Designing a Minibinder Against Elongation Factor Ts

A tyrosine stands out from a strand of the target, offering a broad aromatic face to any helix laid across it. The target is elongation factor Ts from Eubacteriales, or possibly one domain of it, and the binder is a 75-residue miniprotein with two helices. Every structure and binding effect described here is calculated, not measured.

Target sequence: MLATHMGGKIGVLVDVETDVVNDAVKEMAKNVAMQIAALKPQYTSDSEVSAEYIEYEKEILMAQIQNDPKESQKPAKVIEGMITGRIKKELKEICLLDQTYVKAEDGKQSVAKYVERVAKENGAKITVKGFVRYETGDGIEKKEENFAEEVAKQMEN

Starting binder: NEEFERILRRLEARLSQAAEMLMKMYEAYERMAENAEEGGEEAREILAEFLRKIKRDMKEYRKLKAVVLRMRARR

The two are predicted to dock like this:
Amino acid sequence: MLATHMGGKIGVLVDVETDVVNDAVKEMAKNVAMQIAALKPQYTSDSEVSAEYIEYEKEILMAQIQNDPKESQKPAKVIEGMITGRIKKELKEICLLDQTYVKAEDGKQSVAKYVERVAKENGAKITVKGFVRYETGDGIEKKEENFAEEVAKQMEN
Amino acid sequence: NEEFERILRRLEARLSQAAEMLMKMYEAYERMAENAEEGGEEAREILAEFLRKIKRDMKEYRKLKAVVLRMRARR
């Protein structure tokens, strides 16, 4: 089934595979679409995140640590632990299923646990297959355009 | 010299990540578009806007790729 959410300049479409389609499952799918709109995940699950992406993020974090006089003085093993912890936190934020569900009554339940609970309560097998999200006027596109143009100008000289 | 190589490495990583993301966006679009012909008007509108996003991001990807290729040629 496909669930939609449109609000302001944001649109979300989520693909929910389910063998049971009732009002409870439909509401869950709408809530997941609203989660995606609000929390802007890049991936559905952490299994979609490439090793290349992880290594790139580690490289950025290492450079940040090396530019901080206090942090760069720490032992290599401590720095490795800091990077590992920051990567784990980032993955939790960018992977939909690992995010804290914004409507969780306890403020702690993950989106994955929310979907599991609805599946169990309704005798359903539910899988979030994927989603698309757009936001009109997205600043990411403008940022990349300016950066590429600046580098191109330097290369022309 | 070290600065040039560091910038090039950064841009190469960005290019690889952008390529990966674009492939995932096209895959998601194609999968959902099959159902959208049978879906509601809202789903079709969302997919049309998402396709426009893919096209814009592809333009930025091509610009970044051109920059990376020029830098590689000057190594």

That tyrosine is Tyr134, on a sheet that also presents Leu13, Asp15 and Val132. The binder reaches two helical regions of the target as well, around Glu52 and Tyr56 and from Glu145 to Met155. Each trial mutates the parent, meaning the best binder so far.

What happens with M32H, in the binder's first helix? Predicted affinity decreases sharply. The parent's Met32 lies against the target's sheet, among Leu13, Val14, Asp15, Gly130, Phe131 and Val132, whereas the histidine variant cannot be placed reliably. A rigid, polar ring is probably a poor substitute for a flexible, nonpolar chain on this largely hydrophobic patch. Methionine stays.

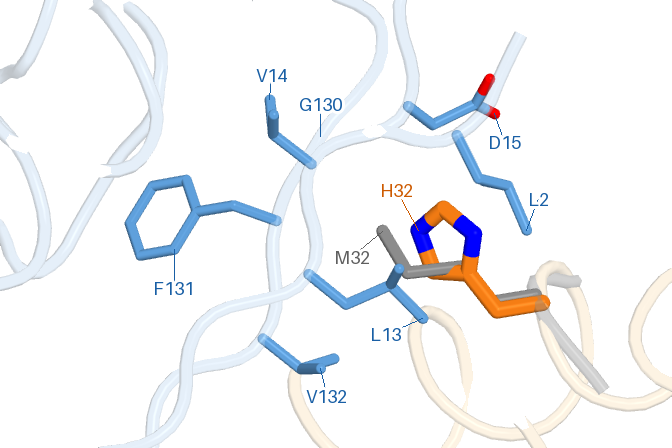
M32H overlaid on the parent's pose, with the old side chain gray, the new one orange, and target residues including Leu13, Phe131 and Val132 blue. In every panel, a dashed line is a polar contact in that particular model; only those that persist from model to model count as bonds in the text.

How do A28Y and R31N fare, on the same helix? Computed binding goes down steeply. In the parent, Ala28 just brushes target Phe131 and Val132, and Arg31 grazes target Asp15. The variant has no trustworthy placement. Tyrosine may crowd the sheet, or the positive charge near Asp15 may be missed, and both mutations are dropped.

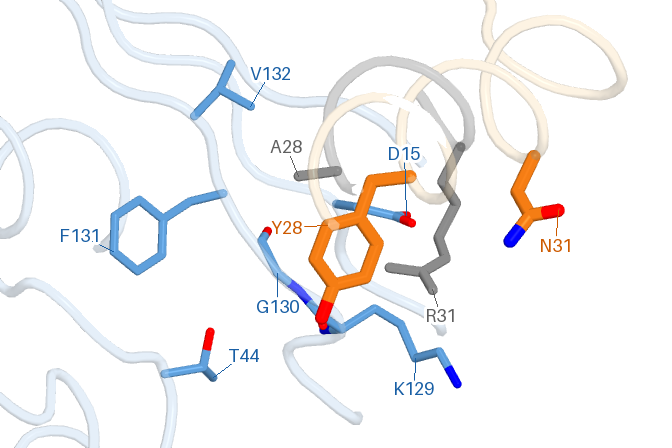
A28Y and R31N overlaid on the parent's pose, near target Asp15, Phe131 and Val132.

What about A28V, with R56Q in the second helix? This is a poorer predicted binder. Valine makes fuller contact with target Val132 than alanine does, while binder position 56 has no lasting partner in either form. Binder Ile46 gains target Leu13, but binder Lys53 loses target Tyr134. The branched valine may shift the helices on the sheet, though its effect is not isolated. The parent stands.

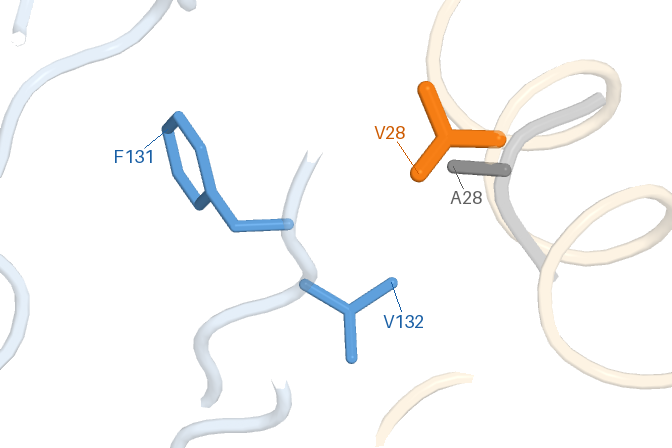
A28V beside target Phe131 and Val132.

What follows from E20K in the first helix, with F50Y and K53Q in the second? Predicted binding is improved. Binder position 20 trades a hydrogen bond to target Ser50 for a salt bridge to Glu52, plausibly suiting that acidic region. The new tyrosine keeps phenylalanine's contact with target Val132 and adds Arg133. Binder position 53 leaves target Tyr134 and only skims Glu135, and the first helix loses contacts with target Tyr53 and Glu48. No single mutation can claim the gain, and all three go forward.

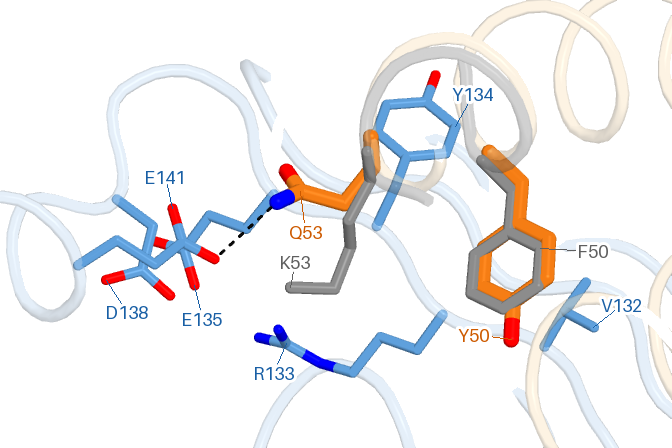
F50Y and K53Q along target Val132, Arg133, Tyr134 and Glu135.

Where do R10K, N35D and D57H lead? Predicted affinity decreases. The parent's Arg10 and Asn35 lightly touch target Phe147 and Leu2 respectively, and its Asp57 has no regular partner. The variant sits differently, with none of the new side chains steadily engaged. Aspartate at 35 might be repelled by target Asp15, but the altered pose obscures the cause. None is kept.

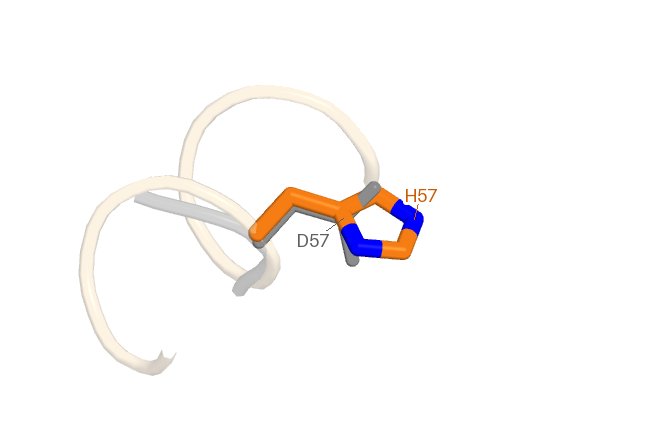
D57H with the parent overlaid on the variant's pose and no target residue near enough to draw.

And N35M alone, late in the first helix? Predicted binding is essentially unchanged. Methionine rests against target Leu2 and Asp15, where asparagine hardly reaches Leu2, and binder Arg31 gains a salt bridge to Asp15. These added contacts bring no evident benefit, so the parent remains.

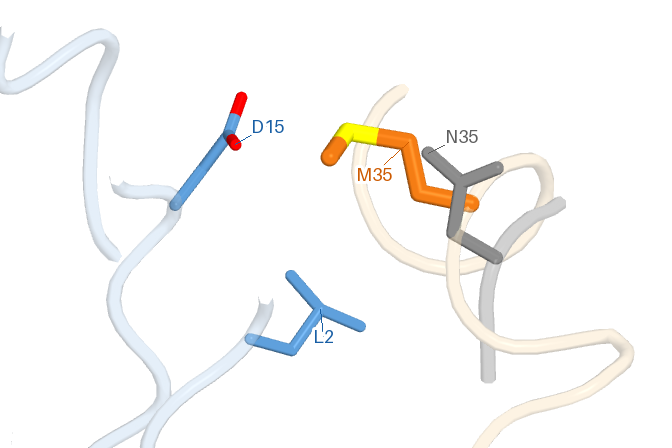
N35M beside target Leu2 and Asp15.

What do S16G, Y29W and E42M do together? They give a far poorer predicted binder. In the parent, Ser16 has no steady partner, Tyr29 skims target Val132, and Glu42 hydrogen-bonds to target Thr4 while lying against Met6. No dependable pose emerges for the variant. Glycine could loosen the helix, tryptophan could crowd the sheet, and methionine cannot replace glutamate's hydrogen bond. Any of these might matter, and all three mutations are discarded.

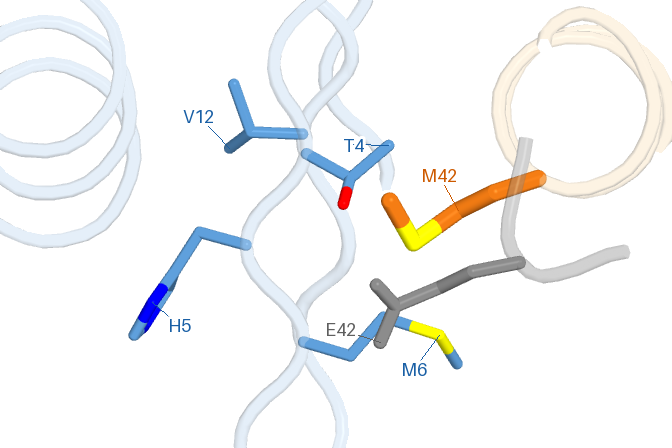
E42M overlaid on the parent's pose, near target Thr4, His5, Met6 and Val12.

How does N35R compare with the parent? Computed binding goes up. In place of asparagine's glancing touch, arginine lies along target Leu2 and forms a salt bridge with Asp15, although binder Met32 loses its own contact with that aspartate. Since methionine at 35 reaches the same target residues without benefit, the positive charge is the likely reason. Arg35 joins the parent.

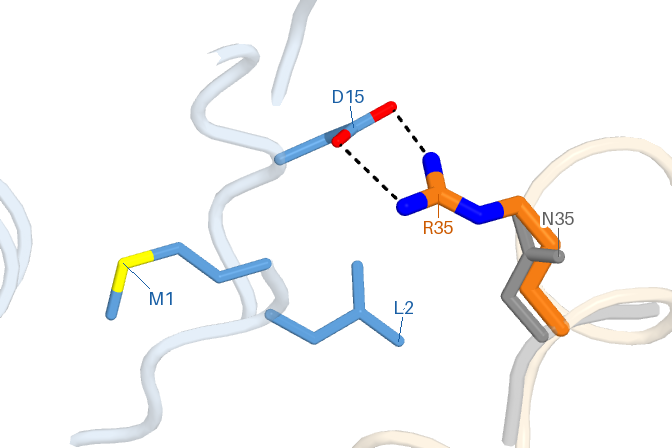
N35R with target Met1, Leu2 and Asp15.

What comes of K20R with Y50E? Predicted binding is reduced. Binder Lys20 only grazes target Glu52 in this parent, whereas arginine forms a salt bridge there and a hydrogen bond to target Ser50. The new glutamate keeps target Val132 but loses Arg133, and binder Gln53 lets go of target Tyr134 and Glu135. Removing an aromatic ring from the sheet perhaps costs more than arginine returns. Neither mutation is retained.

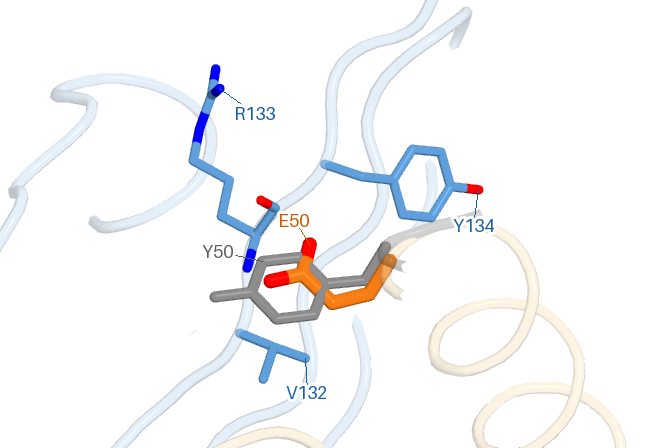
Y50E against target Val132, Arg133 and Tyr134.

What does A13L do, early in the first helix? Predicted affinity stays about level. Leucine leans on target Tyr56 just as alanine does. Elsewhere the binder gains contacts with target Phe147 and Glu52 and loses one with Met6. The larger side chain finds no new partner here, and the parent keeps alanine.

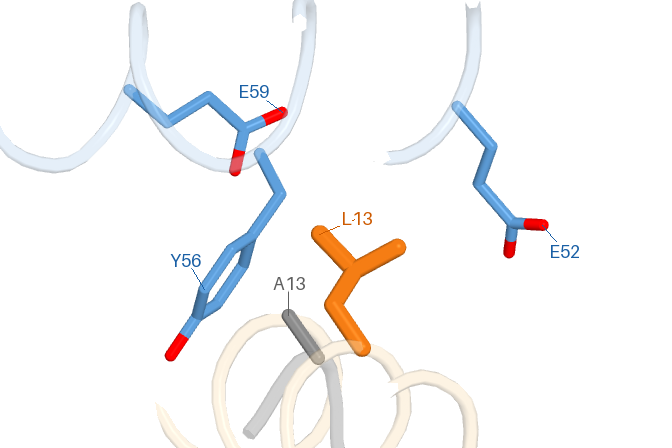
A13L near target Glu52, Tyr56 and Glu59.

How about Q17F with Q53S, one on each helix? Computed binding hardly moves. Binder Gln17 touches target Tyr53 and Tyr56, but phenylalanine holds only Tyr53. Serine gives up glutamine's hydrogen bond to the backbone of target Glu135 and scarcely reaches Tyr134. A new contact between binder Ile7 and target Val151 may offset these losses. The pair is set aside.

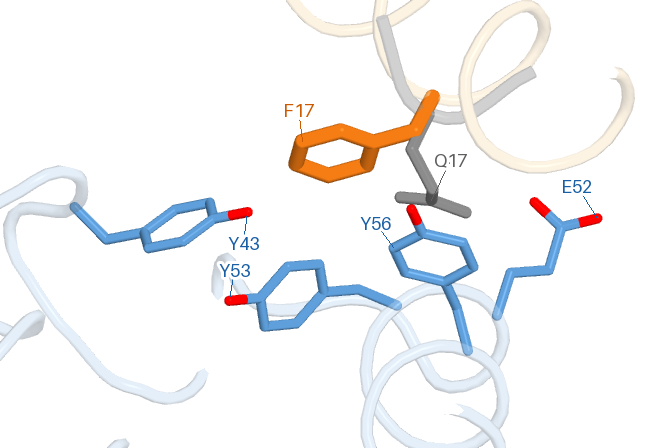
Q17F among target Tyr43, Glu52, Tyr53 and Tyr56.

What is the effect of E60Q, in the second helix? Predicted binding is much the same. Binder Glu60 sits near the like charge of target Glu145, while glutamine removes that pairing and brushes target Glu141. Binder Gln53 meanwhile loses target Tyr134 and Glu135, which could cancel any relief. Glutamate stays.

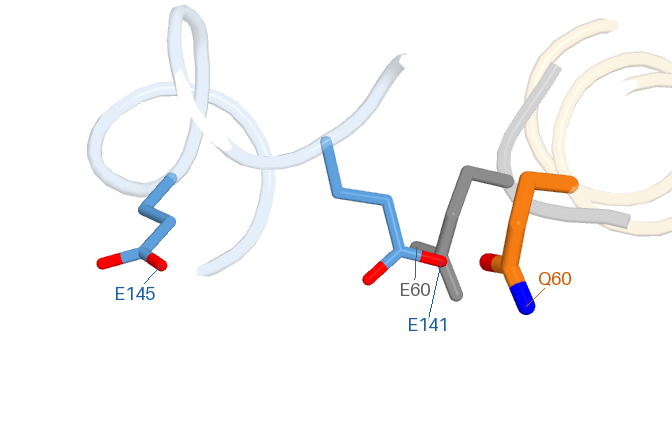
E60Q near target Glu141 and Glu145.

And V67L with M71Y, toward the binder's C terminus? Predicted affinity shows no real change. Leucine adds target Ala148 to valine's contact with Ala152, and tyrosine adds target Met155 to methionine's contact with Val151. The contacts do not explain why this wider coverage yields nothing, and neither mutation goes forward.

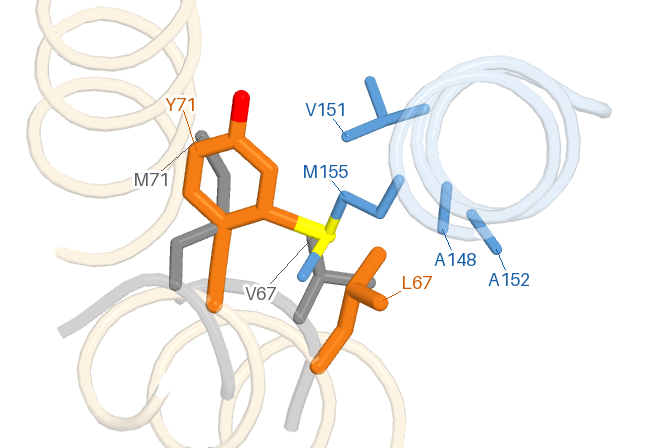
V67L and M71Y facing target Ala148, Val151, Ala152 and Met155.

What happens when Q17I accompanies E49Q? The variant is a better predicted binder. Isoleucine keeps glutamine's contacts with target Tyr53 and Tyr56 and adds Glu52, while binder position 49 rests on target Tyr134 before and after. The first helix also gains contacts with target Tyr43 and Phe147. A compact hydrophobic side chain may nestle well against the tyrosines, though removing the charge at 49 could contribute too. Both enter the parent.

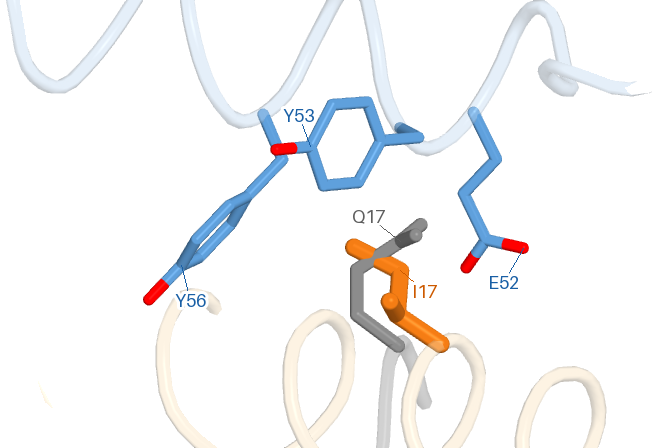
Q17I with target Glu52, Tyr53 and Tyr56.

How does A13L fare when paired with A28N? Predicted affinity increases. Leucine now extends beyond alanine's contact with target Tyr56 to Glu52 and Glu55. Asparagine hydrogen-bonds to the backbone of target Phe131, which alanine merely brushes. Binder Arg9 and Arg31 gain salt bridges to target Glu55 and Asp15 respectively. The earlier neutral result for A13L points toward asparagine, but the parent and leucine's contacts have since changed, so the credit remains uncertain. Both are kept.

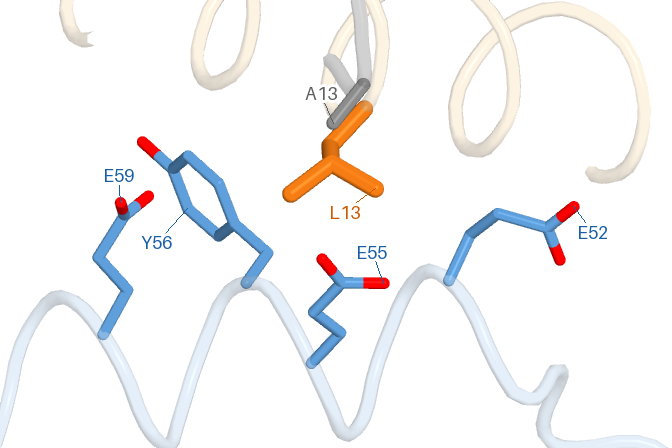
A13L among target Glu52, Glu55, Tyr56 and Glu59.

What results from R14L, K20Y and E38K, all on the first helix? Predicted binding is greatly reduced. In the parent, Arg14 touches target Tyr56 and Glu144, Lys20 pairs with target Glu52, and Glu38 rests on target Leu2. The variant adopts another pose, with positions 14 and 38 disengaged and the new tyrosine against target Tyr134, Glu149 and Ala152. Losing positive charges beside acidic helices may unseat the binder. These mutations are dropped.

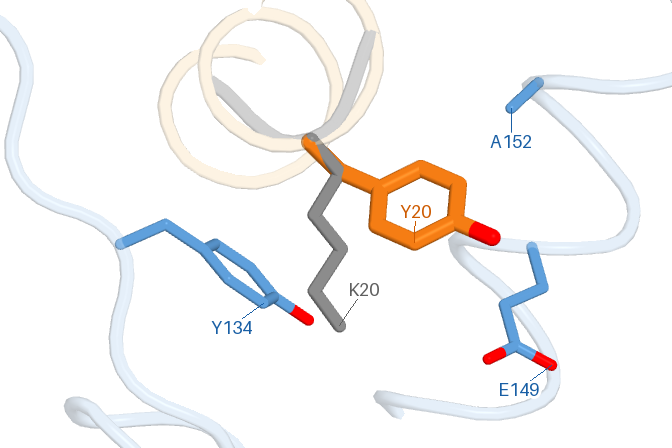
K20Y with the parent overlaid on the variant's pose, near target Tyr134, Glu149 and Ala152.

The best design overall therefore carries A13L, Q17I, E20K, A28N, N35R, E49Q, F50Y and K53Q. It is a far better predicted binder than the starting design, and its interface is modelled with confidence.

Final binder: NEEFERILRRLELRLSIAAKMLMKMYENYERMAERAEEGGEEAREILAQYLRQIKRDMKEYRKLKAVVLRMRARR

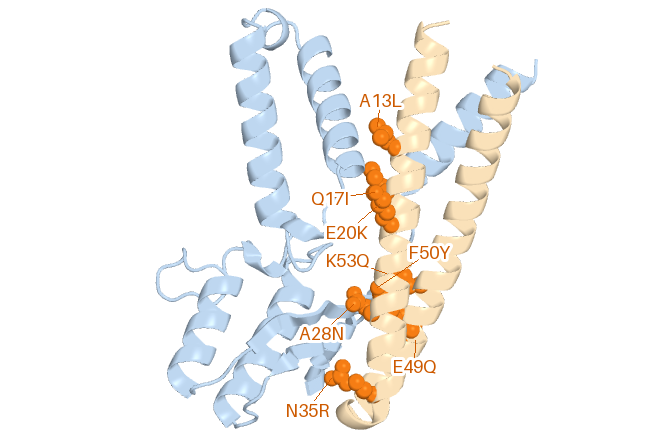
The whole final complex, with the target pale blue, the binder pale orange, and side chains that differ from the start as orange spheres.

So what does this target want from a binder? On its sheet, the predictions favor hydrophobic cover from binder Met32, Ile46 and Leu47, with an aromatic ring at 50. Around that patch they favor matched polar groups: arginine at 35 for target Asp15, the one gain traced to a single mutation, and, less certainly, asparagine at 28 for the backbone of target Phe131 and glutamate at 42 for target Thr4. Along the target helix bearing Tyr53 and Tyr56, they favor aliphatic side chains at binder positions 13 and 17, flanked by positive charges at 9, 10, 14 and 20 near the target's glutamates.

The predictions argue most directly against histidine at binder position 32. From grouped mutations, they also caution against tyrosine or valine at 28, acids at 35 or 50, and stripping the positive charges from 14 and 20. Extra bulk at 67 and 71, or a neutral side chain at 60, brings no computed advantage.